# A nanobody against a DUF4258 domain-containing protein

The target, a DUF4258 domain-containing protein from Actinomycetota: MESEPIILDSAHRHGVTDAAMLHALRYPVRHFVQDDAMTMFIGPDETGILVEVGVIEWHGVIAIAHAMRPARSKYLR

The starting nanobody: QVQLVESGGGLVQAGGSLRLSCAASGSDSKIEAGGWYRQAPGKQRELVAAIINDVFLKYADSVKGRFTLSRDNAKNTVYLQMNSLKPEDTAVYYCNVFAGGYYWGQGTQVTVSS

In silico complex, binder last:
């Protein structure tokens, strides 16, 4: 049983709801690691819009540190 | 971008105390996760203490009960209170934070003499 990720204040900067972030993480269509060791997940929200969700791991704890809806096109290649 | 200022290191007698500070400044500089690492000469860098969003705290076994990690959101600062210091605590201590990105401090020397 996995605990839900901690959602950091930085994840809310662009107004993405917690539900959209969590849905995208449950059904990702792709992921990649960025230069600063954040893992970006691309997945749909509840309505099918692609969302980008940035995830960090901090000493065994998973946290969402970034989200944007819709996902930026530069991250879809 | 984010700038980190570390302070509080120095020379102290065994049994003494020091408080390390790591303050972040700059646009979008809120510390959301933080911690302290240390590296003694000839040894690998090791985690001392870590905190995320005031919800998660972790300490190395060697410092439990003697060191306390805390965060002051108003000052955007992470503190490491080090009590009952031992010569084995001698190392360069590095602050590491997530504040819209990952940042490392330059390191501050802590020297504990017998």
């Amino acid at each position: 049983m996995e605990s839900e990720p901690i959602i950091l204040d930085s994840a809310h900067r662009h107004g993405v709801t917690d539900a959209a972030m969590l849905h995208a993480l449950r059904y990702p269509v792709r992921h990649f690691v960025q230069d600063d060791a954040m893992t970006m997940f691309i997945g749909p929200d509840e309505t099918g819009i692609l969302v980008e969700v940035g995830v960090i791991e901090w000493h065994g704890v998973i946290a969402i540190a970034h989200a944007m809806r819709p996902a930026r096109s530069k991250y879809l290649r | 971008q984010v700038q980190l200022v570390e302070s509080g290191g120095g020379l102290v007698q065994a049994g003494g105390s020091l408080r390390l500070s790591c303050a972040a400044s700059g646009s979008d500089s809120k510390i959301e996760a933080g911690g302290w690492y240390r590296q003694a000469p000839g040894k690998q860098r090791e985690l001392v203490a870590a905190i995320i969003n005031d919800v998660f705290l972790k300490y190395a076994d060697s410092v439990k009960g003697r060191f306390t990690l805390s965060r002051d959101n108003a000052k955007n600062t992470v503190y490491l209170q080090m009590n009952s210091l031992k010569p084995e605590d001698t190392a360069v201590y590095y602050c590491n934070v997530f504040a819209g990105g990952y940042y490392w401090g330059q390191g501050t020397q802590v020297t504990v003499s017998s």

The site spans the target's helical D9, S10 and R13, strand residues A37, M38, I56, E57, W58, V61 and A65, and loop residues I6, L8, D36 and H59. All structures and binding effects here are computed, not measured, and may be mistaken.

Numbering is sequential along each chain. Below, residues belong to the binder unless marked as the target's. Each variant is built on and compared with the current lead, initially the starting nanobody.

## The three CDRs around target L8 and W58

Problem: Would A33L/V55M/N96M bind the target better or worse than the current lead?

Solution: Worse, by prediction. L33 and M96 pack on target W58, but M55 gives up valine's contact with target I6. The backbone hydrogen bonds from G34 and I51 to target W58 disappear, so the added bulk may shift that ring.

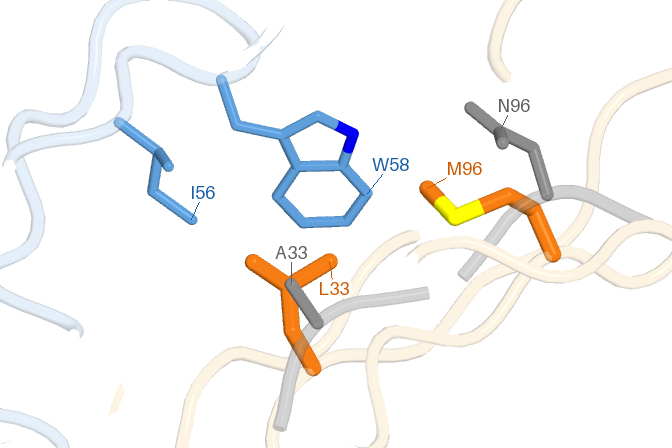
A33L/N96M near target I56 and W58, with old side chains gray, new ones orange and target residues blue. Each close-up shows one of several predicted models, with close polar atoms joined by dashes; the text counts only contacts that most of the models share.

Problem: What does I52T/V55L/F98V do to the interaction?

Solution: It is predicted to loosen it greatly, leaving no reliable bound structure. I52 covers target L8 and W58, and F98 covers target L8, I56 and A65. Smaller side chains probably leave this hydrophobic patch underfilled.

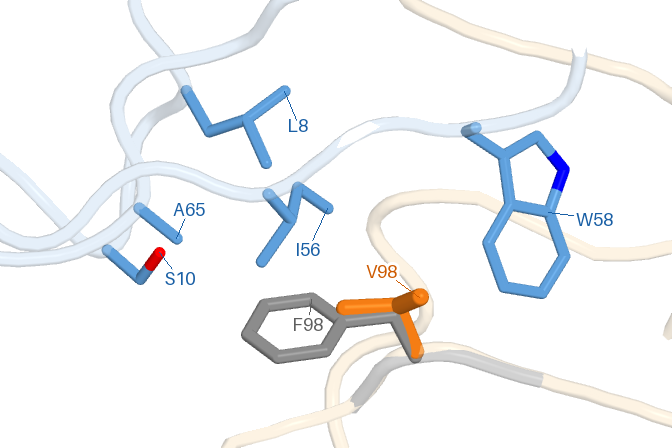
F98V, laid onto the earlier design's pose, near target L8, I56 and A65.

Problem: How does G101R/Y102F rate as a modification?

Solution: Most likely neutral for predicted binding. Position 101 stays out of contact, and F102 packs on target A37, I56 and W58 as tyrosine does, so the hydroxyl seems dispensable. G34 and I51 lose their backbone bonds here too, so that loss need not be costly.

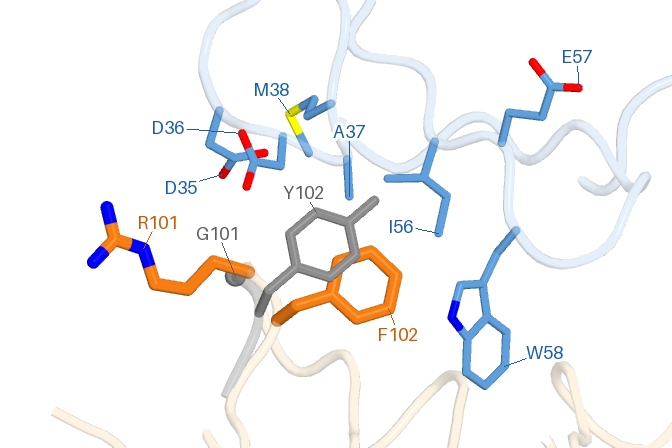
G101R/Y102F near target A37, I56 and W58.

Problem: How does predicted affinity change with E32A/A33T?

Solution: It falls sharply, and the model cannot place the binder confidently. E32 hydrogen-bonds to the side chain of target S10 and the backbone of target D9 and S10. Alanine cannot make these bonds, though T33 beside target W58 may share the blame.

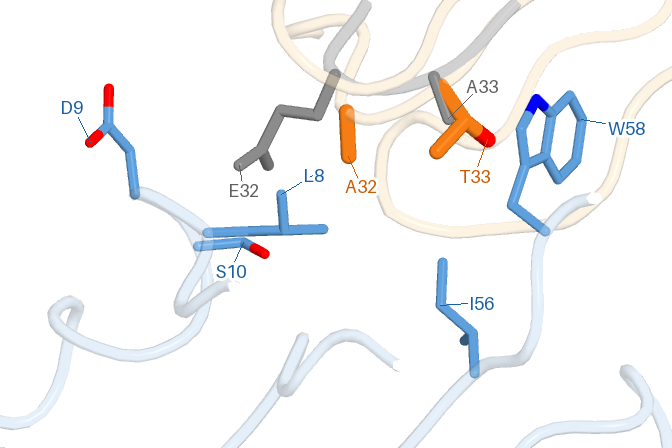
E32A/A33T, laid onto the earlier design's pose, near target D9, S10 and W58.

Problem: Is I52P/F98Y a better or worse binder than the current lead?

Solution: Far worse in the model, with no dependable docking. Proline may distort CDR2 where I52 meets target L8 and W58, while tyrosine brings a hydroxyl into the nonpolar surroundings of F98. Either could be responsible.

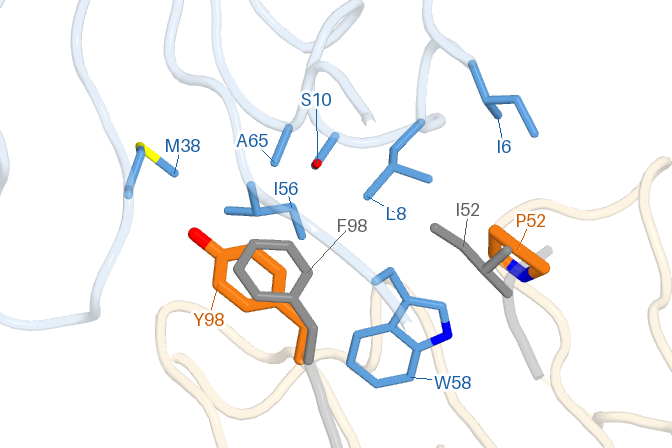
I52P/F98Y near target L8, I56, W58 and A65.

Problem: What effect does G35V/V97K/F98N have on the interaction?

Solution: A large predicted loosening, with the binding geometry unresolved. G35 and V97 only graze target W58, so their replacements may act through the nanobody's fold. Small, polar asparagine also seems a poor substitute for the ring against target L8, I56 and A65.

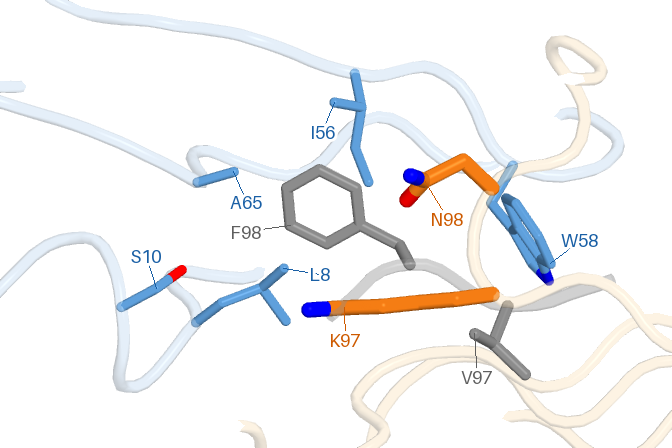
V97K/F98N, laid onto the earlier design's pose, near target L8, I56 and W58.

## CDR1, CDR2 and the target's helix

Problem: Is D28I/N53T/L57T beneficial, harmful or neutral?

Solution: Probably neutral, the model suggests, and it is not kept. I28 forfeits the salt bridge to target R13, T53 eases away from target L8, and position 57 has no lasting contact before or after. The salt bridge appears to be worth little, as is common for exposed ones.

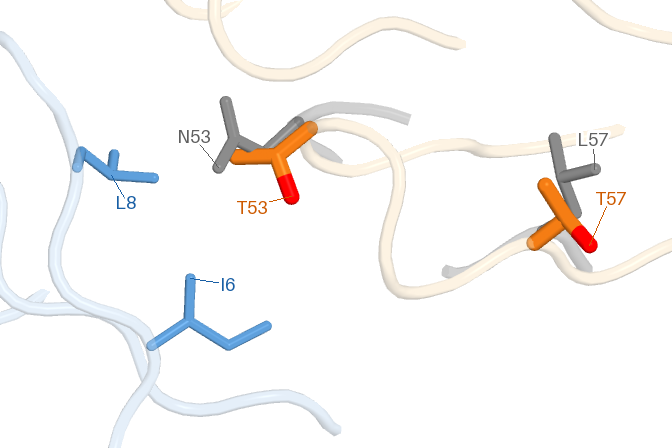
N53T/L57T near target I6 and L8.

Problem: Where does G34W/A50W/Y102T take predicted affinity?

Solution: Steeply down, with no convincing complex. Tryptophans replace tiny residues facing target W58 and H59, where they probably lack room. Threonine also removes the ring lying on target A37, I56 and W58.

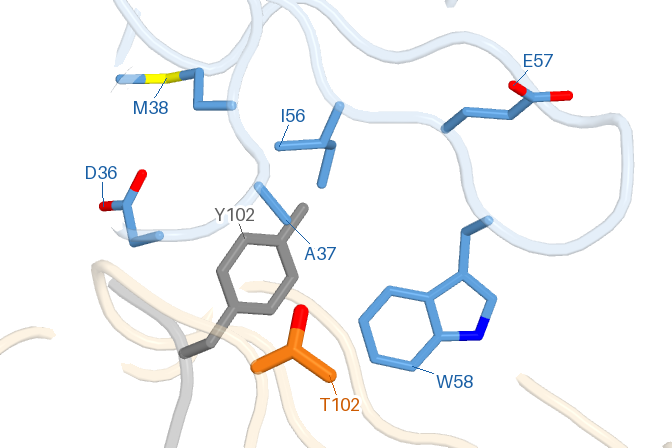
Y102T near target A37, I56 and W58.

Problem: Would G34T/I52L/N53F bind better or worse than the current lead?

Solution: Worse, as modelled. T34 keeps the backbone bond to target W58, but L52 trades that residue for target V61, and F53 loses asparagine's contact with target L8. Hydrophobic character alone seems insufficient without the matching shape.

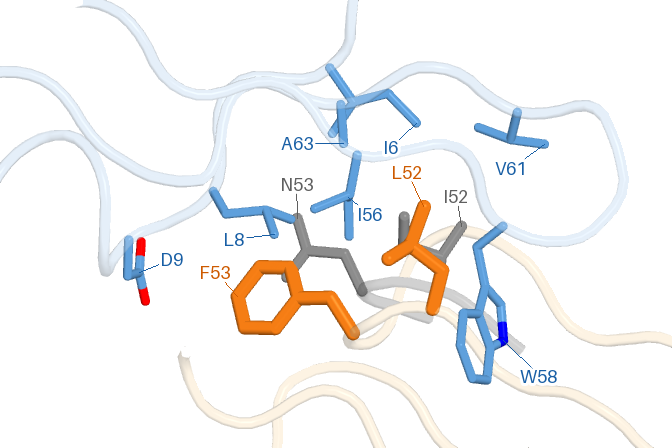
I52L/N53F near target L8, W58 and V61.

Problem: What does E32R/I52M do to the interaction?

Solution: It loosens it severely in the prediction, and the binder's position becomes uncertain. Arginine cannot accept the hydrogen bonds that glutamate takes at target D9 and S10, where a helix's start would favor negative charge. Flexible methionine may also fit target L8 and W58 less snugly than isoleucine.

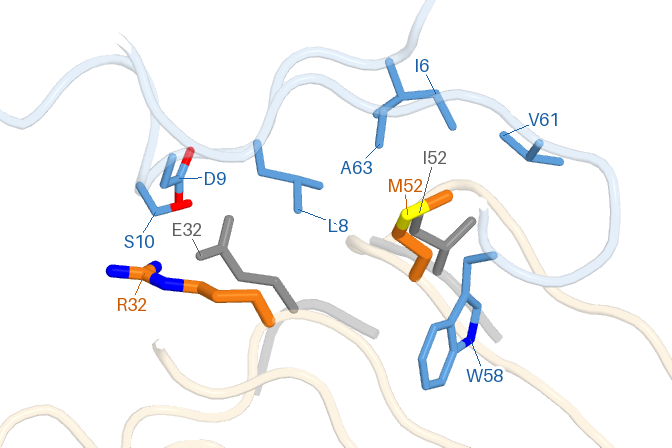
E32R/I52M near target L8, D9, S10 and W58.

Problem: How does S29Y/F98W rate as a modification?

Solution: Most likely beneficial for predicted binding, and it becomes the current lead. Y29 packs on target R13, where serine makes no lasting contact. W98 retains target I56 and A65 and exchanges target L8 for M38. The larger aromatic surfaces apparently outweigh losing the K30 salt bridge to target D9 and the V55 contact with target I6, though their shares cannot be separated.

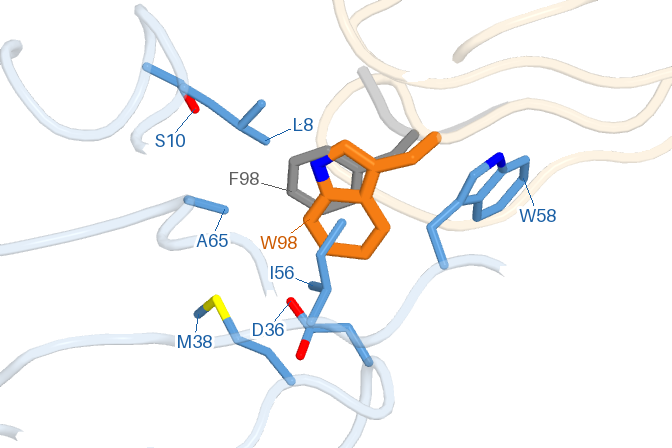
F98W near target M38, I56 and A65.

## The face against target W58 and H59

Problem: How does predicted affinity respond to G34W/A50N?

Solution: It drops a long way. N50 swaps alanine's packing on target H59 for a hydrogen bond to target W58. W34 hardly reaches that ring and loses glycine's backbone bond to it, again suggesting little room for bulk here.

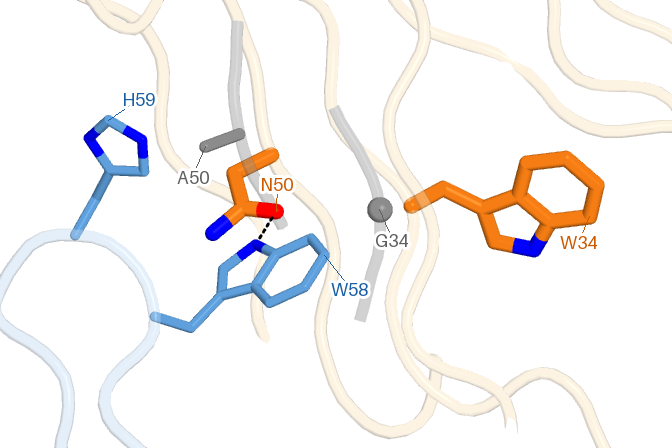
G34W/A50N near target W58 and H59.

Problem: Does E32D/A50S/N96T bind better or worse than the current lead?

Solution: Worse, by prediction. The shorter D32 still bonds to target S10 but no longer to the backbone of target D9. S50 leaves target H59 to bond with target W58, while T96 packs on that ring as asparagine does. Glutamate's lost reach is one plausible cause.

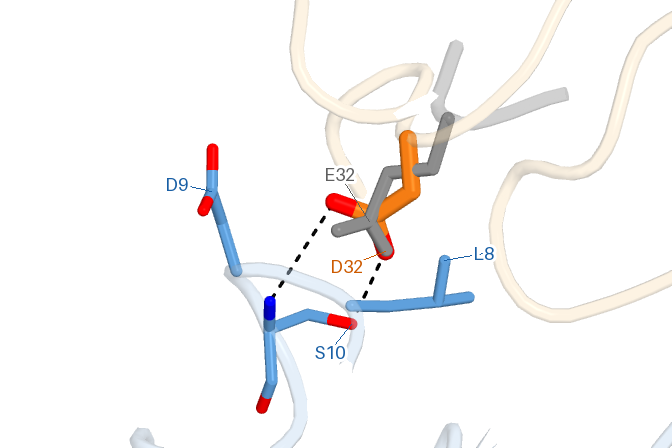
E32D near target L8, D9 and S10.

Problem: What happens to the interaction with A50Y/N96M?

Solution: It is expected to loosen. Y50 keeps target H59 and adds packing and a hydrogen bond to target W58, which M96 also contacts. G34 and I51 lose their backbone bonds to that residue. Crowding is possible, but the contacts do not clearly explain the decline.

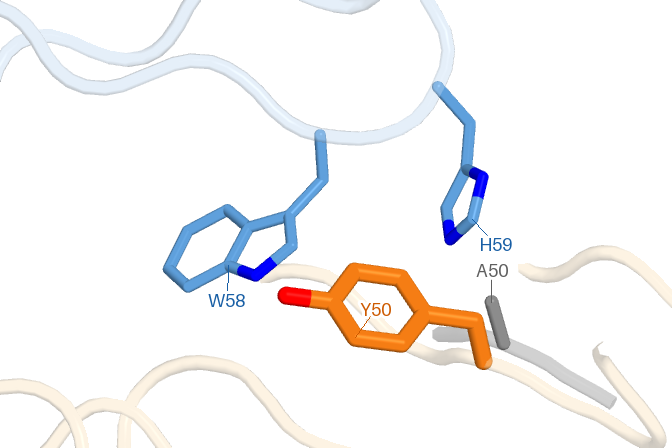
A50Y near target W58 and H59.

Problem: Is E32D/G35Q helpful, harmful or neutral?

Solution: Most likely very harmful to predicted binding. D32 again misses the backbone of target D9 and sits near its negative charge. Q35 gains packing on target W58 and a hydrogen bond to target H59, yet filling the space glycine leaves may strain the fit.

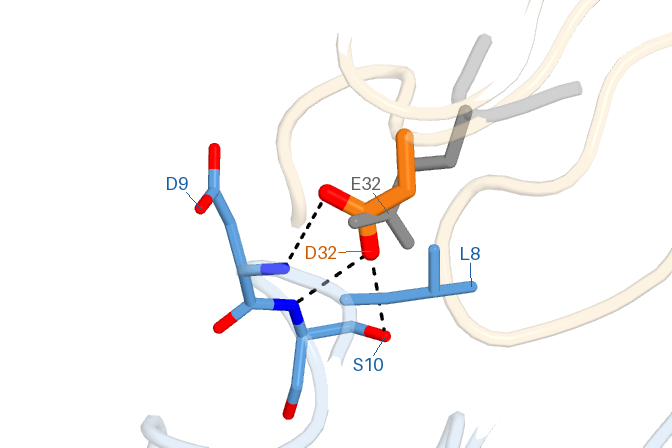
E32D near target L8, D9 and S10.

Problem: How does predicted affinity change with N96Y/V97Y?

Solution: It falls markedly. Y96 packs on target W58 as asparagine does, and Y97 loses valine's faint touch there. These small contact changes explain little; the added rings may disturb the base of CDR3.

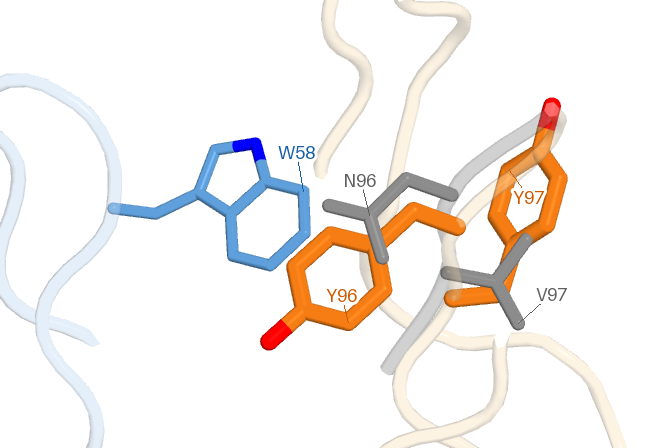
N96Y/V97Y near target W58.

## The rim from target I6 to R13 and V61

Problem: Would Y29H/E32D/L57S bind better or worse than the current lead?

Solution: Worse, in the model. H29 only brushes target R13, D32 loses the backbone bond to target D9, and S57 gives up the packing that L57 makes on target W58 and V61 in this lead. A new salt bridge from R71 to target D9 apparently cannot compensate.

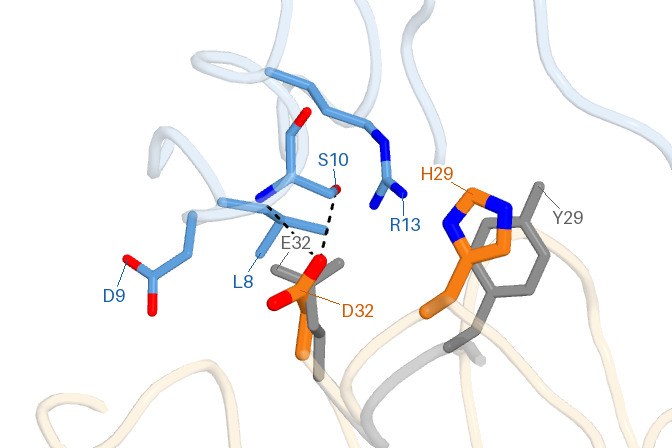
Y29H/E32D near target D9, S10 and R13.

Problem: What does K30G/N53A/F56W do to the interaction?

Solution: It is predicted to tighten it, and this variant becomes the current lead. F56 has no lasting contact in the previous lead, whereas W56 packs on target I6, H59 and V61. Position 30 stays out of contact, A53 only skims target L8, and Y29 spreads onto target D9 and S10. The broader ring at 56 is the likeliest contributor, though it is not tested alone.

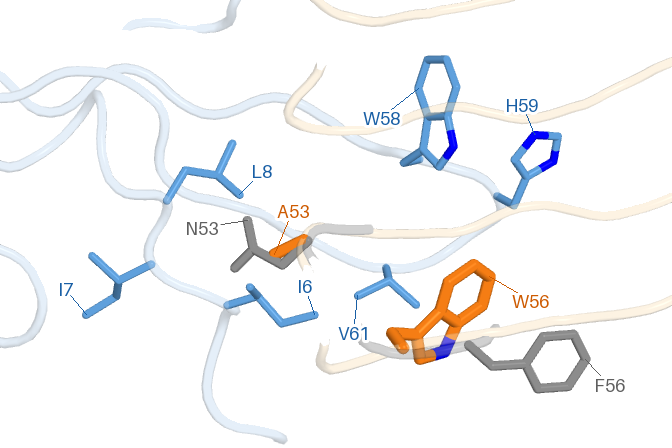
N53A/F56W near target I6, L8, H59 and V61.

Problem: How does A33P/I52P/N96R rate as a modification?

Solution: Very probably harmful, with a large predicted loss and no trustworthy bound structure. All three original residues pack on target W58, and I52 also reaches target I6 and V61. Prolines may bend the supporting backbone, while arginine brings bulk and charge.

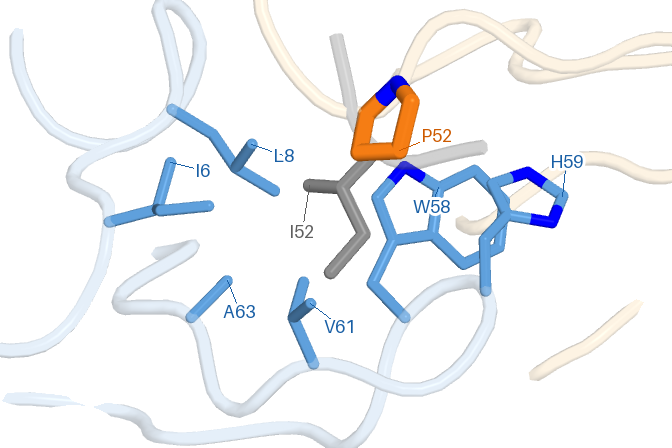
I52P near target I6, W58 and V61.

## What the target wants

The best design carries S29Y/K30G/N53A/F56W/F98W: QVQLVESGGGLVQAGGSLRLSCAASGSDYGIEAGGWYRQAPGKQRELVAAIIADVWLKYADSVKGRFTLSRDNAKNTVYLQMNSLKPEDTAVYYCNVWAGGYYWGQGTQVTVSS

It is predicted to bind far better than the starting nanobody, with moderate confidence in the modelled interface.

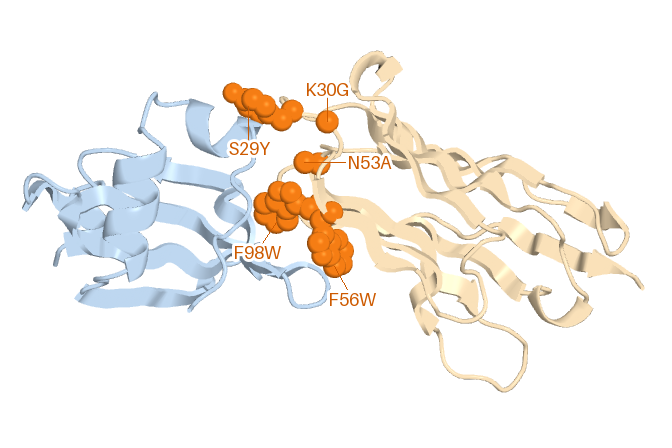
The final complex, with the target pale blue, the binder pale orange and side chains that differ from the start as orange spheres.

The predictions favor a close fit around target W58, made by A33, G34, I52, N96 and an aromatic ring at 102, while Y37, L47 and A50 meet target H59. They favor large rings farther out: W98 on target M38, I56 and A65, W56 on target I6, H59 and V61, and Y29 along the target's helix. E32 supplies the polar anchor at target D9 and S10, apparently needing both its length and its ability to accept hydrogen bonds. The salt bridges from positions 28 and 30 seem expendable.

The predictions disfavor enlarging G34, G35 or A50, replacing E32 or I52, shrinking position 98, and adding bulk at 96 and 97, even when new contacts appear. Because every variant combines replacements, each of these preferences remains an inference.